Biochemist: The target is a bacterial hydrogenase maturation protease: MGKKVVLGIGNLLMKDDGIGVHAIRALEGHLPKDVELVDGGTAGCDLLPYMTGAERIVIIDAIKGGGEPGAIYRLTPQDCGEQSIEDTLSLHDIGIMVVLQDLALLEENTPSVVIIGVEPKEIDLGMELTPDVEGSLPRVLELVKSEIGFIDRI

The starting design is a 92-residue minibinder: SMSYAEQMRLIERILELIIKVMREAGVPEEGVRNIVSRMRKAGEKADGSLLKAPIYMTEQLQEGLRMVPMSDEKKMAILEEFVKRLEAMLAQ

A model of the two together, with the target as the first chain:
Amino acid sequence: MGKKVVLGIGNLLMKDDGIGVHAIRALEGHLPKDVELVDGGTAGCDLLPYMTGAERIVIIDAIKGGGEPGAIYRLTPQDCGEQSIEDTLSLHDIGIMVVLQDLALLEENTPSVVIIGVEPKEIDLGMELTPDVEGSLPRVLELVKSEIGFIDRI
Amino acid sequence: SMSYAEQMRLIERILELIIKVMREAGVPEEGVRNIVSRMRKAGEKADGSLLKAPIYMTEQLQEGLRMVPMSDEKKMAILEEFVKRLEAMLAQ
């Protein structure tokens, strides 16, 4: 059975752009042991080894989708490749999209990928999330658990 | 927006600051030099943008620290101290 990967992306030093990394930290100890939690930071193309052989990949990222601060989006790689969405993507998502394209070329059985995006309010120097984005974190964690098929049994 | 000369001075001040923080934390000199090189290149690509320079440089700091043989806790402490001092520098 293929592995499941939860990947957080972002710049931890730029407030809301760090939401993916903050989410990974919040998920530590709260997922099944067979799920790999990856702090991807801004590694871009270097993320390929974490994604090869995966059955399921859940990516957490800051995404400017035009909503209110803290809005949560559920996207696929195809959604991110469409022209209207490309104008609003805030991440150096060129790197992650290249990795996803490379996986499709290299592997016979590509993983299913979902991107959980959070609308940022501030992308500026700082390690703390804005209240709007921080307030979305509990819902982001629940969506991650749902997307990997994990129901909190507590 | 910043002039080229102002941008270069900002990059140098940021580099001086992170060098002090990394050395105080015991980062090996090979790591210090690698991170400084990465951050300088990133700052120069910002093309006079006050917003882009810190963004690009902090990306390279975060990624450069991944290669340093230190605990995650020490790396987080470096980042926290740098941000604290950088905020103070920029508030002047």

Where do they meet?

Structural biologist: Binder helices 3 and 4 lie against three target loops: Asn11 to Met14, Gly40 to Gly44, and Ile123 to Met127. Structures and binding outcomes alike are computed, not measured. Each round is compared with the reference, the best design so far, and only swaps in a variant that beats it carry forward.

Biochemist: What does T58N do?

Structural biologist: It is predicted to be strongly deleterious. Binder Thr58, on helix 3, hydrogen-bonds to target Asn11 and rests against target Leu13. Asparagine is polar too but lacks threonine's methyl group and branched shape, which may matter here. The variant cannot be placed reliably, so its contacts are unknown.

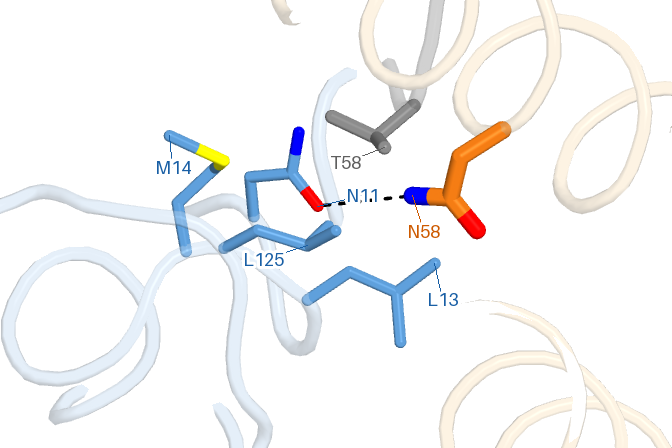
T58N, with the old side chain gray, the new one orange, and target Asn11, Leu13, Met14 and Leu125 blue. In every panel, a dashed line is a polar contact in that particular model; a bond that most other predictions lack is treated as absent in the text.

Biochemist: And E87Q, on helix 4?

Structural biologist: Predicted affinity is higher, making this the reference. Like the glutamate, binder Gln87 lies against target Leu125, but it adds a hydrogen bond to that residue's backbone. An amide can donate a hydrogen where a carboxylate cannot, which probably explains the gain.

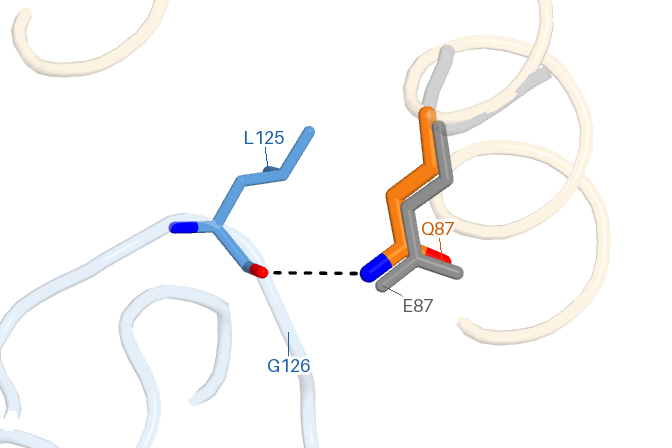
E87Q beside target Leu125 and Gly126.

Biochemist: How about R66F with E80L?

Structural biologist: The pair is expected to hurt badly. Binder Arg66 forms a salt bridge with target Asp39 and hydrogen-bonds to the backbone of target Asp39 and Gly40. Phenylalanine can do neither, and binder Glu63 also loses its backbone bonds to target Thr42 and Ala43. Leu80 keeps the contact with target Met127, so suspicion falls on R66F, though it is not isolated.

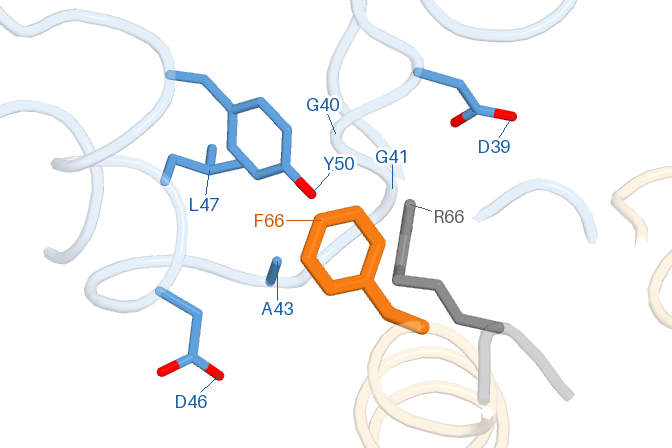
R66F near target Asp39, Gly40 and Ala43.

Biochemist: T58V and Q87L?

Structural biologist: They come out far behind in the prediction, with no dependable placement. Valine keeps threonine's shape but lacks the hydroxyl for target Asn11, while leucine lacks the amide for the backbone of target Leu125. Either loss could be responsible.

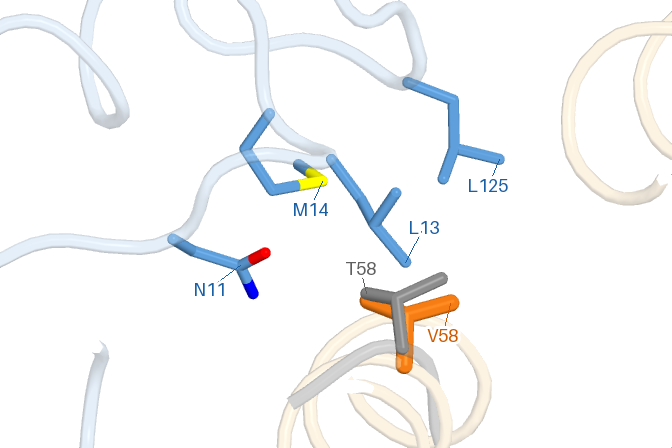
T58V near target Asn11 and Leu13.

Biochemist: What about L79R with Q87F?

Structural biologist: That is predicted to be severely damaging, and the binder's position becomes uncertain. Binder Leu79 nestles against target Leu13 and Met127, a greasy setting that probably suits arginine poorly. Phenylalanine also removes the amide at 87, so the blame cannot be divided.

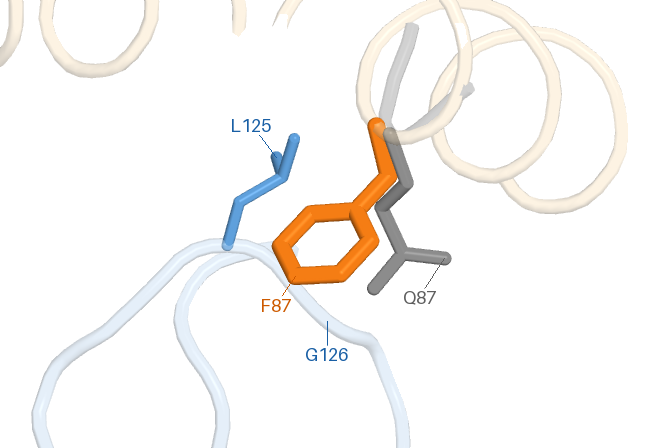
Q87F laid onto the earlier design's pose, beside target Leu125 and Gly126.

Biochemist: E59L plus Q87V?

Structural biologist: Predicted affinity is much lower. In the reference, binder Glu59 leans on target Thr42 and Gln87 bonds to target Leu125. Both become nonpolar, but without a trustworthy model of the complex, the cause stays open.

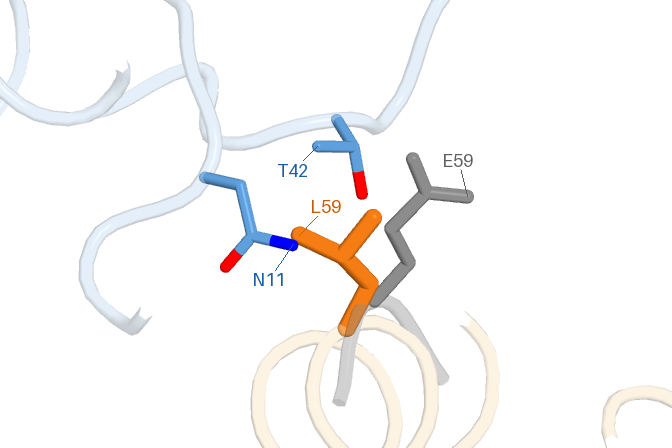
E59L overlaid on the earlier design's pose, near target Asn11 and Thr42.

Biochemist: And V83L with K84E?

Structural biologist: This variant is expected to hurt. Binder Val83 touches target Leu13 and Leu125 to Met127. Leucine keeps the latter stretch but loses target Leu13, and binder Gln87 stops packing against target Leu125, so the larger side chain may shift the fit. Position 84 makes no lasting contact, though its charge reversal could contribute.

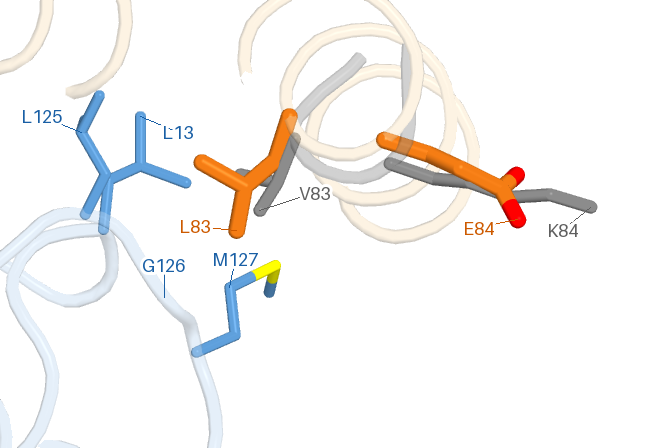
V83L and K84E with target Leu13 and Leu125 to Met127.

Biochemist: What happens with M76L and V83D?

Structural biologist: Together they are predicted to be beneficial, and both enter the reference. Binder Asp83 hydrogen-bonds to the backbone of target Met127, which valine's side chain cannot do. Leu76 keeps target Arg25 but gives up target Leu12 and Met127. Elsewhere, binder Gln62 trades a bond to target Gly10 for one to target Asn11. Neither swap can take sole credit.

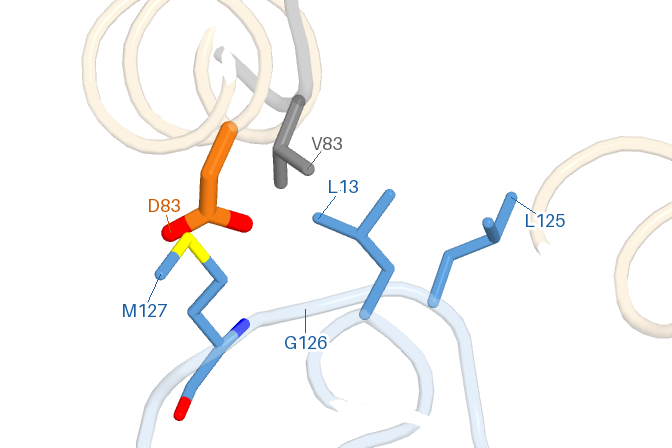
V83D among target Leu13, Leu125, Gly126 and Met127.

Biochemist: I19T with P54L?

Structural biologist: This pair comes out ahead in the prediction and becomes the reference. Binder Pro54 touches target Leu125, whereas leucine reaches target Met14, a good hydrophobic partner. Position 19, on helix 1, has no persistent contact. The new packing is a plausible but unisolated cause, and the gain comes despite binder Asp83 and Gln87 losing their bonds to the target backbone.

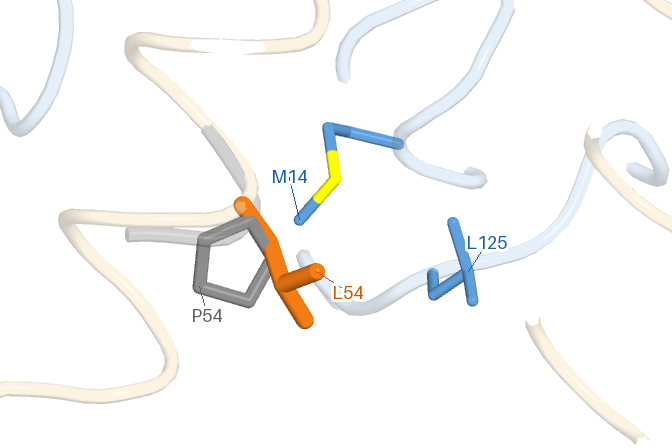
P54L with target Met14 and Leu125.

Biochemist: How do L61V and E80M fare?

Structural biologist: They are predicted to be neutral. Binder residue 61 only grazes target Leu13 either way, and methionine at 80 meets target Met127 as glutamate does. That contact seems not to need a charge.

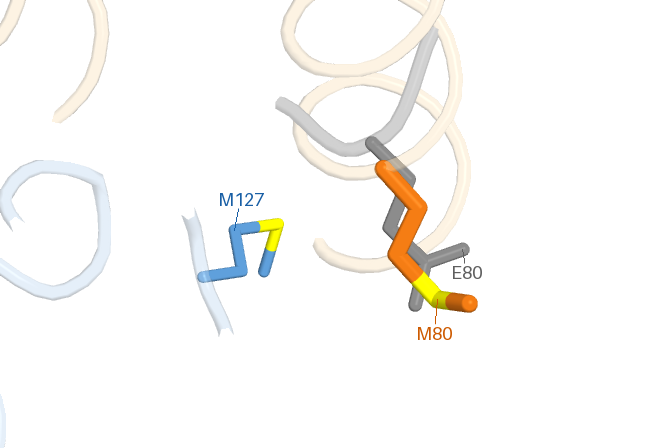
E80M beside target Met127.

Biochemist: And L54E?

Structural biologist: It is predicted to be highly damaging, and no reliable arrangement emerges. Glutamate would put a charge where binder Leu54 covers target Met14, probably shedding water with little in return.

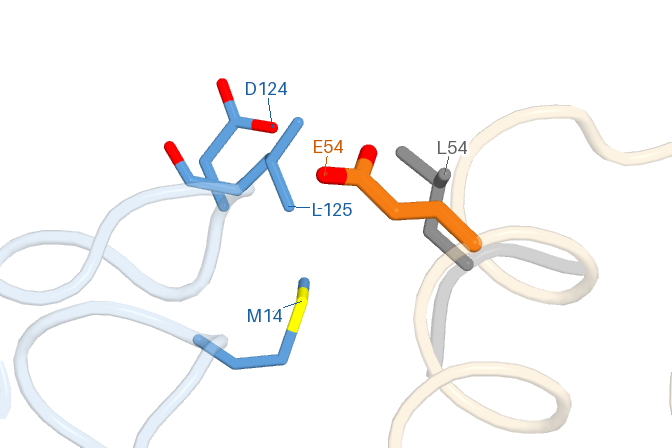
L54E laid onto the earlier design's pose, near target Met14, Asp124 and Leu125.

Biochemist: What about I55S with L76M?

Structural biologist: Predicted affinity is about unchanged. Binder Ser55 loses isoleucine's contact with target Met14, but its backbone bonds to target Asn11, and binder Leu51 now meets that methionine, perhaps compensating. Met76 adds target Leu12 while keeping target Arg25.

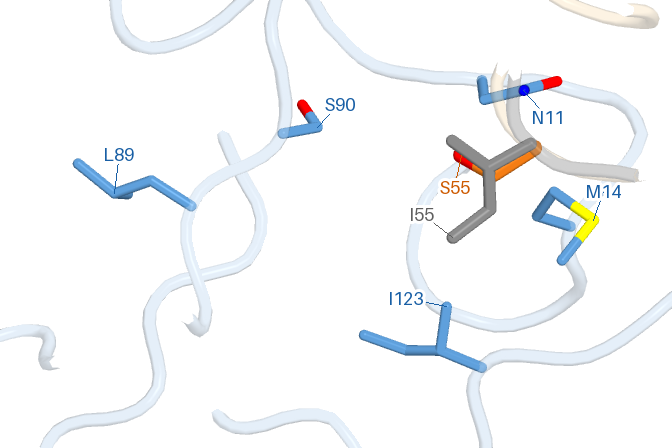
I55S near target Asn11 and Met14.

Biochemist: G31A and D83V?

Structural biologist: They come out level in the prediction. Binder position 31, on helix 2, holds no steady contact. Val83 keeps aspartate's partners and adds target Leu125, and Gln87 regains its bond there, while Arg66 loses its bond to target Gly40. These shifts may cancel.

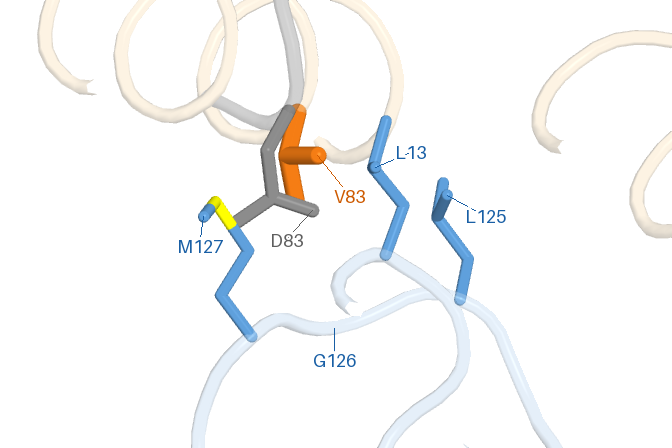
D83V with target Leu13 and Leu125 to Met127.

Biochemist: What does A5E do?

Structural biologist: It is predicted to be tolerated, without gain. Neither side chain at this helix 1 position engages the target.

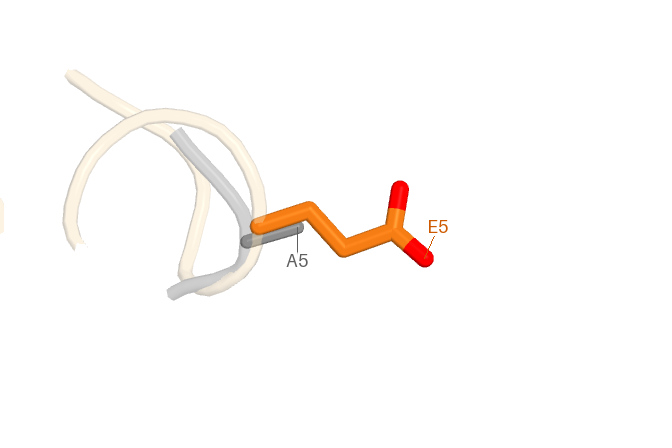
A5E, with no target residue close enough to draw.

Biochemist: And R9E with D83V?

Structural biologist: The combination is expected neither to help nor to hurt. Binder position 9 stays off the interface, and Val83 again adds target Leu125. Aspartate therefore seems no better than valine in this background.

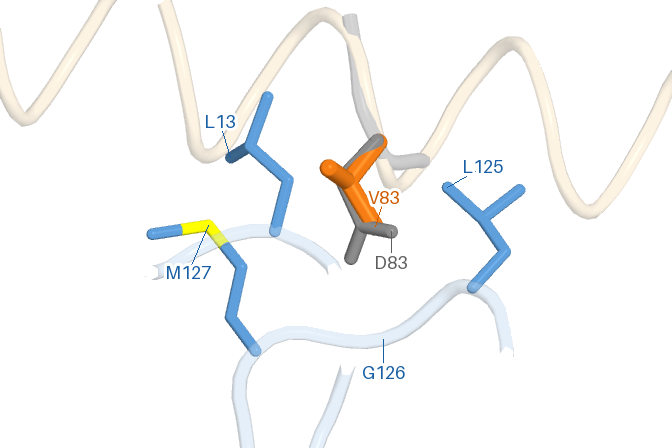
D83V beside target Leu13, Leu125, Gly126 and Met127.

Biochemist: L76M by itself?

Structural biologist: The swap is predicted to be neutral. Binder Leu76 touches target Arg25, while methionine touches target Leu12 instead, apparently an even trade. Since reverting either 76 or 83 changes little, their earlier joint gain has no simple explanation.

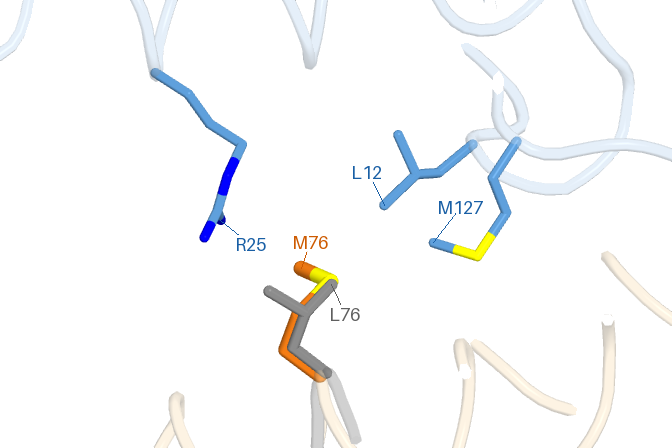
L76M near target Leu12, Arg25 and Met127.

Biochemist: How about E59L and Q62N?

Structural biologist: Predicted affinity is lower. Binder Leu59 preserves the contact with target Thr42. Gln62 bonds to target Asn11 and the backbone of target Leu12, but the shorter asparagine keeps only the former. Lost reach is a reasonable inference, although E59L may contribute, since both variants carrying it fall behind.

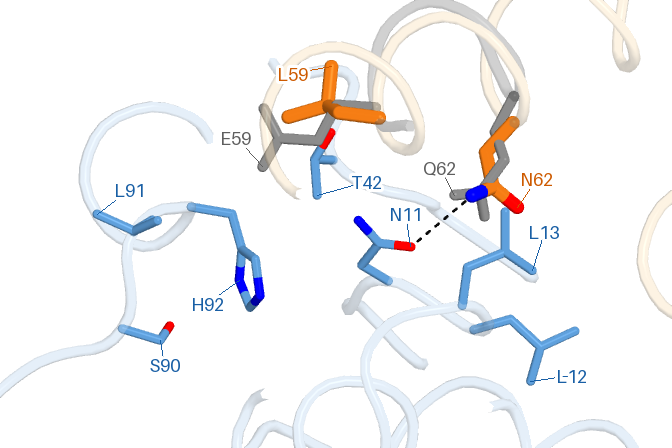
E59L and Q62N with target Asn11, Leu12 and Thr42.

Biochemist: L51I with I55F?

Structural biologist: They come out about even with the reference in the prediction. Binder residue 51 only skims the target either way. Phe55 keeps target Met14 and spreads onto target Asn11, Asp17, Leu91 and Ile123, while Arg66 loses its bond to target Gly40. Broader contact brings no evident benefit.

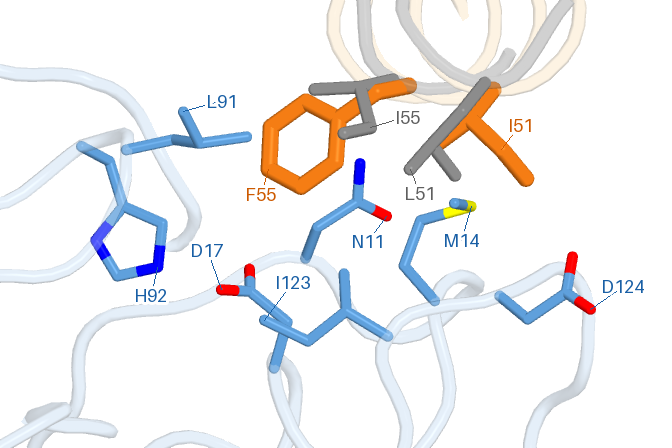
I55F and L51I near target Asn11, Met14, Asp17, Leu91 and Ile123.

Biochemist: Which design is best overall?

Structural biologist: The one carrying I19T, P54L, M76L, V83D and E87Q, whose predicted affinity is far above the starting design's, with a confidently modelled interface. Its sequence is: SMSYAEQMRLIERILELITKVMREAGVPEEGVRNIVSRMRKAGEKADGSLLKALIYMTEQLQEGLRMVPMSDEKKLAILEEFDKRLQAMLAQ

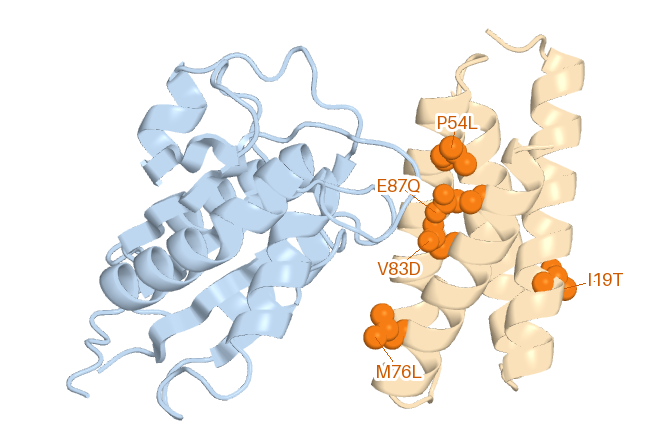
The final complex, with the target pale blue, the binder pale orange, and side chains that differ from the start as orange spheres.

Biochemist: So what does this target want from a binder?

Structural biologist: The predictions favor well-placed polar groups on helix 3: Thr58 for target Asn11, Gln62 reaching the backbone of target Leu12, Glu63 for target Thr42 and Ala43, and Arg66 for target Asp39. Beside these, they favor hydrophobic cover, with Leu54 on target Met14, Leu79 on target Leu13 and Met127, and Leu86 on target Leu125. Glutamine is preferred at binder position 87, and aspartate or valine suits 83, while 55, 76 and 80 appear permissive.

They argue against glutamate at 54 and asparagine at 58. With less certainty, because the swaps come in pairs, they also disfavor a charge at 79, a shorter side chain at 62, leucine at 83, and nonpolar replacements at 58, 59, 66 or 87.